Redesigning an antibody against a RelE/ParE family toxin

The surface this antibody covers is mostly helical, with hydrophobic side chains set among charged ones. It belongs to a type II toxin-antitoxin system RelE/ParE family toxin from Prosthecobacter sp., possibly a single domain of that protein. Every structure here is predicted, and every binding outcome is inferred from those predictions without measurement.

Target sequence: MPLQAIRSHQSILDLEEIWSYIAQDSELHADRWIIKLNEHMLHLAAHNGLGRPRPELAAGLRSSPLKDYIVFYRSLGETGIEVIRVLHSSRDIRPEFFGG

Starting antibody Fv: VH: EVKLEESGGGLVQAGGSMKLSCVASGFFFGYISMNWVRQSPEKGLEWVAEIQDPYNNSATHYAESVKGRFSISRDDSRSTVYLQMNNLRAEDTGIYYCTRAFSVTLPTMGYWGQGTSVTVSS VL: DIVLTQSPASLAVSPGQRATISCRPSESVREGTRNYLNWFQQKPGQPPKLLIYAASTLASGVPARFTGSGSGTDFSLNIHPMEEDDIAMYFCQQDADLPFTFGGGTKLEIK

Co-folded model of the target and the binder:
């Protein structure tokens, strides 16, 4: 089975927001950062148990940081993930972010 | 700065073949979706083909009017996207633009080359 | 295929005044909070240039006198104040569904 890091619609919007924020200073740097986040997501898809369980936020949810950002995801069987949100670590992260 | 330079256009007889090239620079080429779009006075702007980045399945997609005749490909070592056009028809006449996605995450066709002219004679 | 109907086909506007161009997709191009509708400017002899993406977000380097609005099946591009540099063809484009499609264009001229 091919490895999958499926992105929810909201996580796609999260990545666009991250890009837009960084791109105010440098579009090339913004692209480099999104590439790093995408590589991290593929790594998690291959090793989907690496992230910390977050049952206090939502059932089945795990999180894994990359510097100032946190990837929130659920496992898809033995390998593969669905990325639910990608949020800046400074945010007050609440269960409402994961209700959709 | 982002640069896209198309080449390979010209005059070709109907039924013939032609390969367009687009040399890219100034960005992370292997991570960005690329497209071909053509323009003619009769049909206006018409999307032709897409080759996606790996985080969107590295898939290729084609307009129905060119499916089976055209093939999009990329060579990351040369930072080049290609459009192989076979069994050309008069309707394929136009200016062909190479485009790249606005960013790694925004697939909108944000950067365009100057275009290369293709004329298919009967 | 999602057909994009632009109106008017041609528009003449005095410098300093407001130009408004309409784009109406045959089906909704909205998913969630995002509208997959973009606006392009094309001057003679040049390729199209991205002005606005996601209906209302200004591309970098584009002057603030360009604004986009609308949702679903009804979108507008507004230029205020109109300047001579804005003489061009304007196209809307959708990237909600394959095949990606363009509007027929609106020619904007100085009155």
């Amino acid at each position: 089975m091919p490895l999958q890091a499926i992105r929810s619609h909201q996580s796609i919007l999260d990545l666009e927001e991250i890009w837009s924020y960084i791109a105010q200073d440098s579009e090339l740097h913004a692209d480099r950062w999104i590439i790093k986040l995408n590589e991290h997501m593929l790594h998690l898809a291959a090793h989907n148990g690496l992230g910390r369980p977050r049952p206090e936020l939502a059932a089945g949810l795990r999180s894994s940081p990359l510097k100032d950002y946190i990837v929130f995801y659920r496992s898809l069987g033995e390998t593969g993930i669905e990325v639910i949100r990608v949020l800046h670590s400074s945010r007050d992260i609440r269960p409402e972010f994961f209700g959709g | 700065e982002v640069k896209l330079e198309e080449s390979g256009g010209g005059l070709v007889q109907a039924g013939g073949s032609m390969k367009l090239s687009c040399v890219a620079s100034g960005f992370f080429f292997g991570y960005i979706s690329m497209n071909w779009v053509r323009q003619s006075p009769e049909k206006g702007l018409e999307w032709v083909a897409e080759i996606q980045d790996p985080y969107n399945n590295s898939a290729t997609h084609y307009a129905e009017s060119v499916k089976g005749r055209f093939s999009i490909s990329r060579d990351d070592s040369r930072s080049t996207v290609y459009l192989q056009m076979n069994n050309l028809r008069a309707e394929d006449t136009g200016i062909y633009y190479c485009t790249r996605a606005f960013s790694v995450t925004l697939p909108t066709m944000g950067y365009w080359g100057q275009g290369t002219s293709v004329t298919v004679s009967s | 295929d999602i057909v994009l109907t632009q109106s008017p086909a041609s528009l003449a506007v005095s410098p300093g005044q407001r130009a408004t161009i309409s784009c109406r997709p045959s089906e909704s191009v909205r998913e969630g909070t995002r509208n997959y509708l973009n606006w392009f400017q094309q001057k003679p002899g040049q390729p199209p240039k991205l002005l606005i993406y996601a209906a209302s977000t200004l591309a970098s380097g584009v002057p603030a006198r360009f604004t986009g609005s609308g949702s679903g099946t009804d979108f507008s591009l507004n230029i205020h104040p109109m300047e001579e540099d804005d003489i061009a063809m304007y196209f809307c484009q959708q990237d909600a569904d394959l095949p990606f499609t363009f509007g027929g264009g609106t020619k904007l001229e100085i009155k």

Antibody residues are marked VH or VL and numbered sequentially along each chain, while unmarked residues belong to the target. Each variant is compared with the baseline, the best design so far.

1. Problem: What does VH V104H do in CDR-H3? Solution: It is predicted to diminish binding sharply. The original valine rests against D31, I34 and I35, and its backbone hydrogen bonds to D31. With histidine, the model cannot place the antibody reliably, so there are no new contacts to read. A larger, more polar ring probably fits this spot poorly.

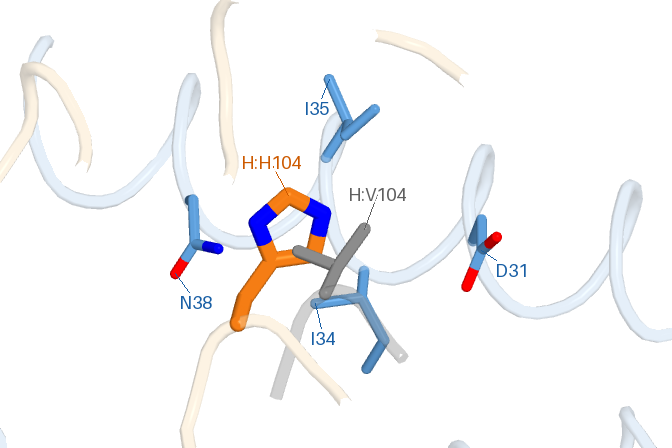
VH V104H near D31, I34, I35 and N38, with the old side chain in gray, the new one in orange and target residues in blue. Dashes in these pictures mark polar contacts in a single prediction; the text counts only contacts that most of the models share.

2. Problem: How does the neighboring replacement VH T105Y fare? Solution: This variant is inferior by the score. Threonine lies against L15, E16 and W19, whereas the tyrosine variant has no dependable pose. The aromatic ring may be too bulky for the space.

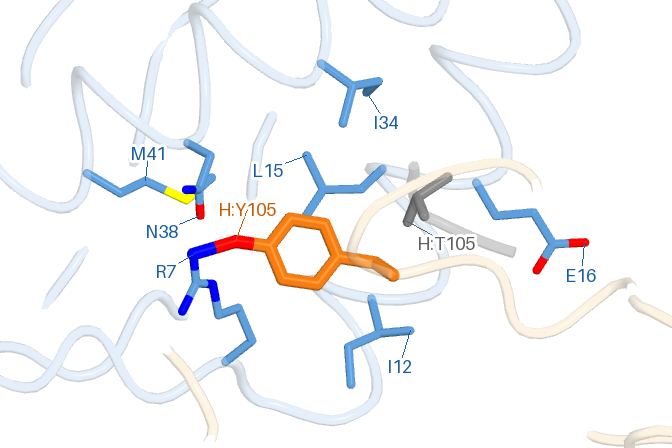
VH T105Y with surrounding target residues, including L15, E16 and I34.

3. Problem: What happens when VH T105I is paired with VL T33R in CDR-L1? Solution: The pair is predicted to boost binding greatly and becomes the baseline. Isoleucine keeps the contacts with L15, E16 and W19 and also reaches I34, plausibly because its hydrocarbon side chain suits this largely nonpolar patch. VL T33 only grazed L13, and the arginine finds no consistent partner here. VL Y53 gains a hydrogen bond to S20. The contacts point toward isoleucine, but neither replacement is tested alone.

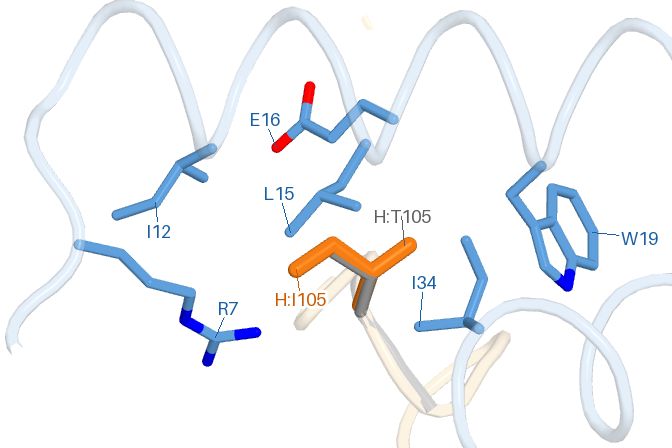
VH T105I among target residues including L15, E16, W19 and I34.

4. Problem: What comes of VH L106I with VH P107R, further along CDR-H3? Solution: The variant is superior by the score, and both replacements carry forward. Isoleucine meets E16 and W19 just as leucine did, and neither proline nor arginine at VH 107 holds a lasting contact. VL R34 adds packing against E16, while VL Y53 loses its bond to S20. These small shifts do not clearly explain the gain.

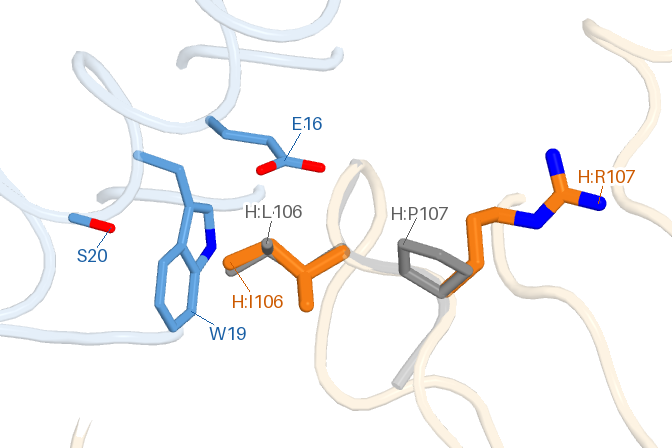
VH L106I and VH P107R beside E16, W19 and S20.

5. Problem: How do VH Y55F in CDR-H2 and VH S103T in CDR-H3 perform together? Solution: They are predicted to diminish binding. Phenylalanine retains tyrosine's contacts with R7, N38 and L42 and adds A5 and M41, while threonine touches W19 as serine did. Elsewhere, VH F102 leaves W19 and VH Y111 loses its hydrogen bond to E27. The branched threonine may disturb its loop, though the pair cannot be separated here.

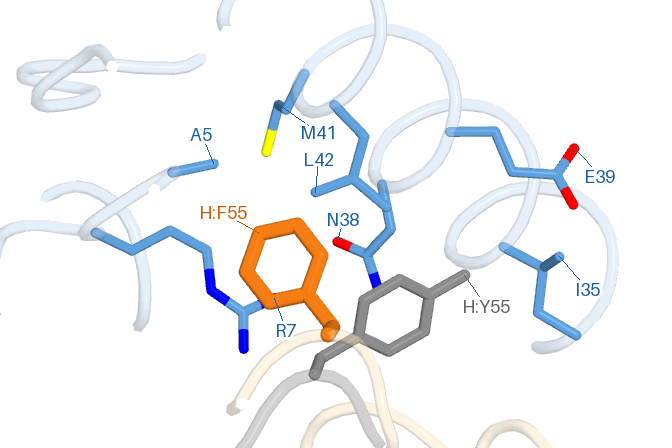
VH Y55F with target residues including A5, R7, N38, M41 and L42.

6. Problem: What is the effect of adding a hydroxyl with VH F102Y? Solution: Predicted binding is essentially unchanged, and the baseline stays. Either ring sits against W19, which suggests that the shared aromatic surface is what counts. VL S60 loses its hydrogen bond to E27 at no evident cost.

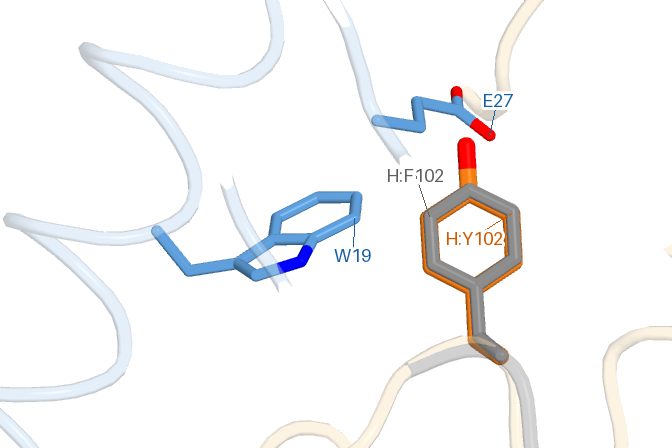
VH F102Y shown with W19 and E27.

7. Problem: How does the design respond to VL R34L in CDR-L1? Solution: By the score, it is inferior. Arginine lies along L13 and E16 and forms a salt bridge with the latter. Leucine keeps only L13, and VL Y36 loses its hydrogen bond to H9. A hydrocarbon side chain cannot pair with the glutamate's charge, which likely accounts for the drop.

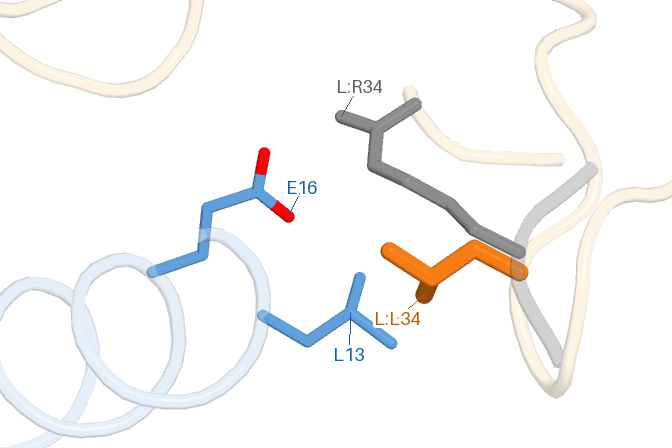
VL R34L next to L13 and E16.

8. Problem: What follows from combining VH Y55L and VL R34G? Solution: The combination is predicted to diminish binding. Where tyrosine met R7, N38 and L42, leucine just brushes N38. Glycine gives up the E16 salt bridge and hardly reaches L13, and the VL Y36 bond to H9 disappears. VL R33 gains a salt bridge to D14, though close to the positive R85. Both smaller residues shed contacts, so either could be responsible.

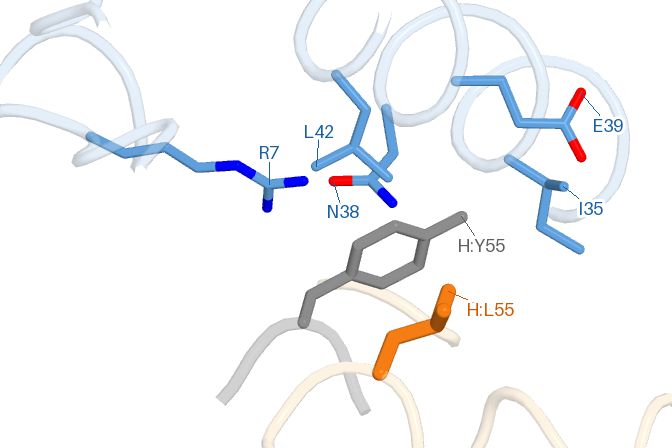
VH Y55L with target residues including R7, N38 and L42.

9. Problem: Where does VH S103E with VH I105V leave the design? Solution: It is far inferior by the score. Glutamate keeps serine's contact with W19 but brings a negative charge near D31. Valine holds L15, E16 and I34 yet loses W19, as does VH I106. The hydrogen bonds from VH V104 to D31 and VL Y36 to H9 also go. Repulsion and thinner packing may both contribute.

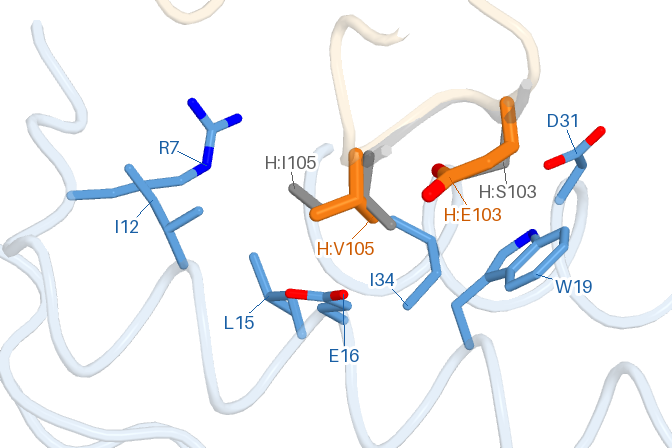
VH I105V and VH S103E with target residues including L15, W19, D31 and I34.

10. Problem: What does a positive charge do when introduced by VH I105R? Solution: A large loss of binding is predicted. Arginine still touches L15 and E16, but abandons W19 and I34 and approaches the like-charged R7. VL R33 again pairs with D14 near R85, without rescuing the variant. Lost hydrophobic packing and charge repulsion are the likely causes.

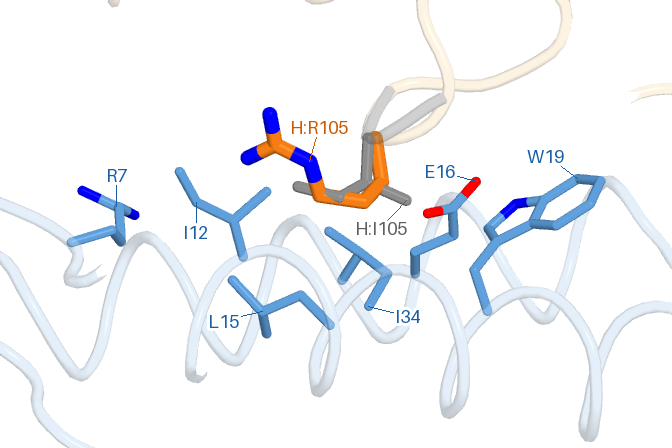
VH I105R with target residues including R7, L15, E16, W19 and I34.

11. Problem: How do VH S103M and VL R33H work as a pair? Solution: They are predicted to diminish binding severely. In the current baseline, VL R33 hydrogen bonds to Q10, touches L13 and forms a salt bridge with E17, but histidine merely skims L13. Methionine adds E16 to serine's W19 contact. VH V104 gains N38 but loses its backbone bond to D31, while VH F28 leaves D31 and VH Y55 leaves N38. The longer methionine may displace the loop, although its effect is not isolated.

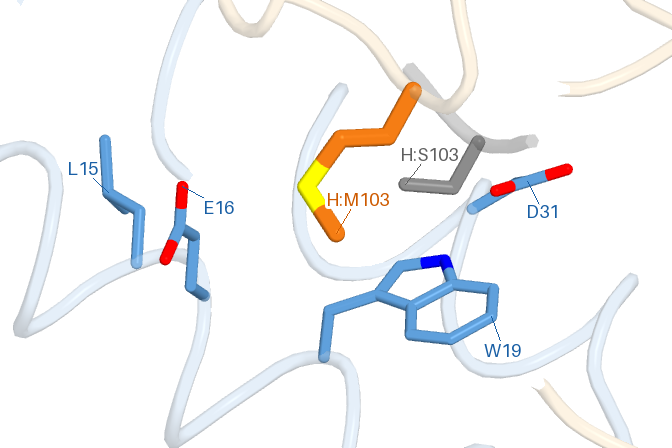
VH S103M near L15, E16, W19 and D31.

12. Problem: What if an arginine moves within CDR-L1, through VL R33L and VL Y36R? Solution: The variant is about level with the baseline and is not kept. Leucine drops the contacts with Q10, L13 and E17. The new arginine trades tyrosine's hydrogen bond to H9 for a salt bridge with E16. VL E31 picks up a hydrogen bond to H9, and VH Y111 loses its bond to E27. One salt bridge may be compensating for another.

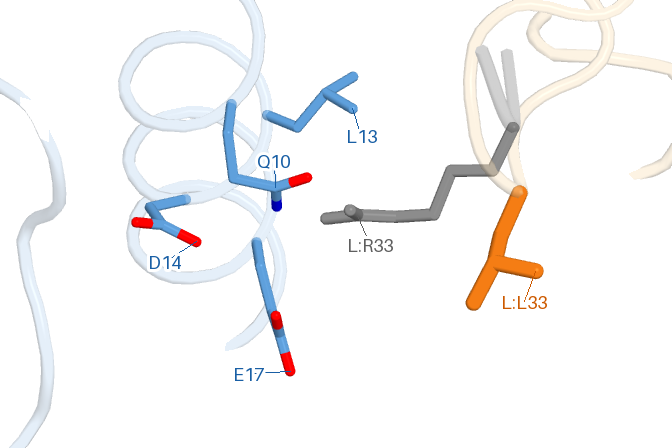
VL R33L shown with Q10, L13, D14 and E17.

13. Problem: What results from VH Y55R together with VH V104L? Solution: The score marks this variant as far inferior. Arginine loses R7 and L42 and scarcely meets N38. Leucine keeps D31 and I34 but loses I35 and the backbone hydrogen bond. VH I105 also leaves I34, and VL Y36 releases H9, despite new links from VL R33 to D14 and VL Y53 to S20. As with histidine, a larger residue at VH 104 seems to fit badly, but VH Y55R may share the blame.

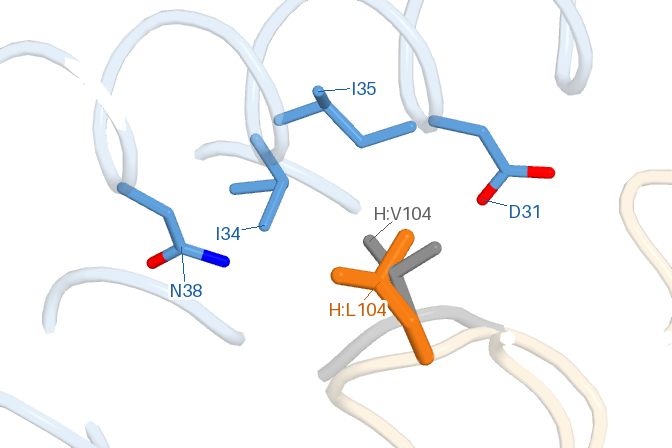
VH V104L beside D31, I34, I35 and N38.

14. Problem: How does CDR-L1 respond to VL R34N and VL Y36F? Solution: Binding is predicted to diminish. Asparagine loses the E16 salt bridge and makes only faint contact with L13. Phenylalanine lacks the hydroxyl that bonded to H9 and has no stable partner. VL R33 also lets go of L13 and E17, and VH I106 of E16. The result fits the other neutral replacements at VL 34, though VL Y36F may contribute.

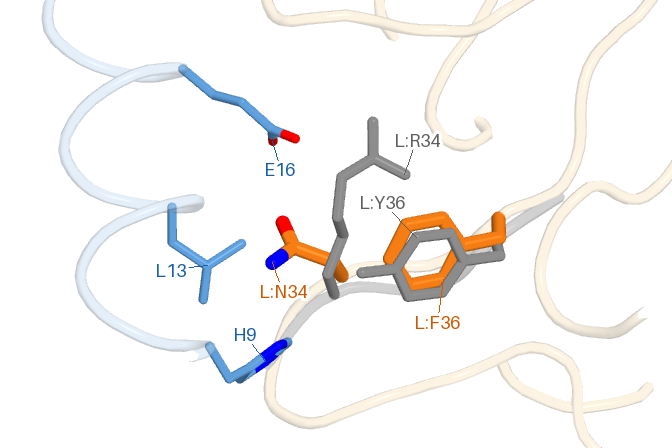
VL R34N and VL Y36F near H9, L13 and E16.

15. Problem: What does a negative charge do when introduced by VH I105D? Solution: It is predicted to diminish binding greatly. Aspartate forms a salt bridge with R7 but gives up L15, E16, W19 and I34. VH R100 gains a salt bridge to D31, while VH F28 and VH V104 lose their hold on that residue. New charge pairs apparently cannot replace the hydrophobic packing.

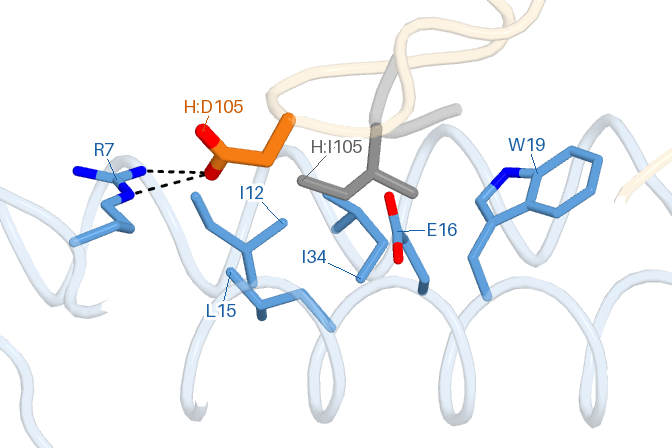
VH I105D with target residues including R7, L15, W19 and I34.

16. Problem: What comes of reversing a CDR-L1 charge with VL E31R? Solution: This variant is superior by the score and becomes the baseline. Glutamate rested against H9, whereas arginine only grazes H9 and L13. VL R33 gains the salt bridge to D14, near R85, and VH Y111 loses its bond to E27. A more positive loop may suit the acidic D14, E16 and E17. The D14 bridge also appears in inferior variants, so it is an incomplete explanation.

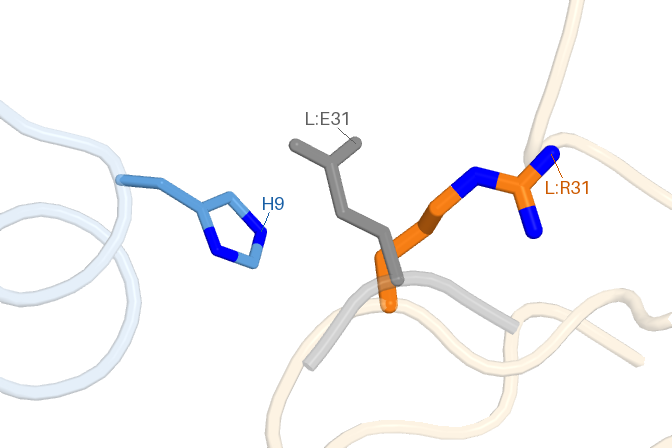
VL E31R shown with H9.

17. Problem: How does VH Y55F fare alongside VL R31L? Solution: The score is little changed, so the baseline stands. Tyrosine here touches N38, E39 and L42 and hydrogen bonds to E39. Phenylalanine loses E39 but adds A5, R7 and M41. Leucine, like the arginine before it, makes only glancing contact with H9, and VL R33 moves away from D14 and R85. Unless the effects cancel, removing the glutamate at VL 31 may have mattered more than adding a positive charge.

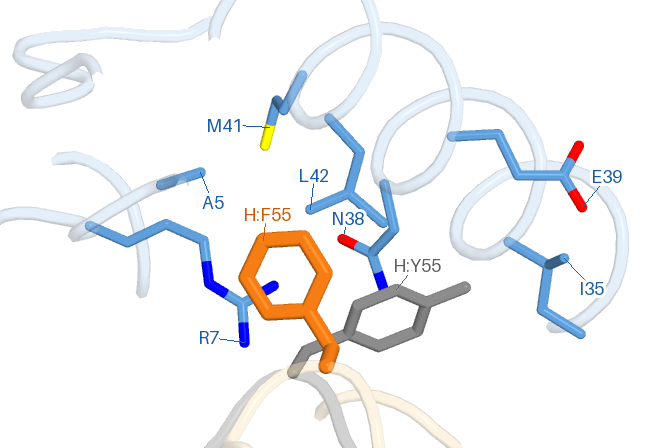
VH Y55F with target residues including R7, N38, E39, M41 and L42.

The best design overall is variant 16, which carries VH T105I, VH L106I, VH P107R, VL E31R and VL T33R. It is far superior to the start by the score, and its interface is predicted with confidence.

Final sequence: VH: EVKLEESGGGLVQAGGSMKLSCVASGFFFGYISMNWVRQSPEKGLEWVAEIQDPYNNSATHYAESVKGRFSISRDDSRSTVYLQMNNLRAEDTGIYYCTRAFSVIIRTMGYWGQGTSVTVSS VL: DIVLTQSPASLAVSPGQRATISCRPSESVRRGRRNYLNWFQQKPGQPPKLLIYAASTLASGVPARFTGSGSGTDFSLNIHPMEEDDIAMYFCQQDADLPFTFGGGTKLEIK

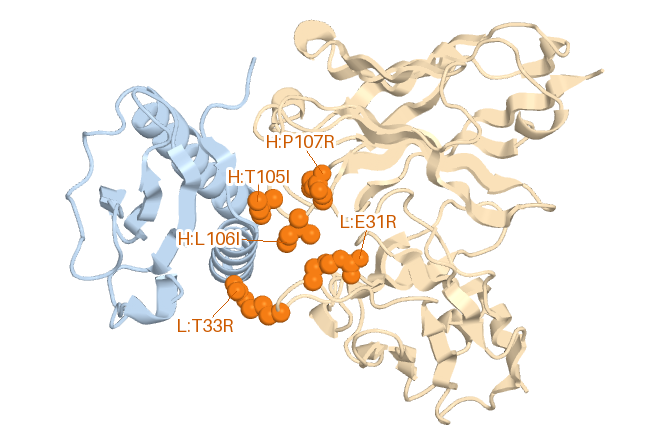
The whole final complex, with the target in pale blue, the antibody in pale orange and side chains that differ from the start as orange spheres.

For this target, the predictions favor a compact, hydrophobic CDR-H3. That means valine at VH 104 against I34 and I35, with its backbone bonded to D31, and isoleucine at VH 105 spanning L15, W19 and I34. W19 also meets phenylalanine or tyrosine at VH 102, a small serine at VH 103 and isoleucine at VH 106. An aromatic ring at VH 55 covers N38 and L42, while VH F28, never varied, lies across L28, D31, R32 and I35.

On the light chain, the predictions favor positive charge facing the acidic helix, especially arginine at VL 34 for E16. VL R33 reaches D14 and E17 and VL Y36 bonds to H9, though that pair can be traded for an arginine at VL 36. The predictions weigh against glutamate at VL 31, neutral residues at VL 34, larger side chains at VH 104, and either charge or a bulky ring at VH 105. Enlarging VH 103 and removing the ring at VH 55 also look unfavorable, although both were tried only alongside other replacements.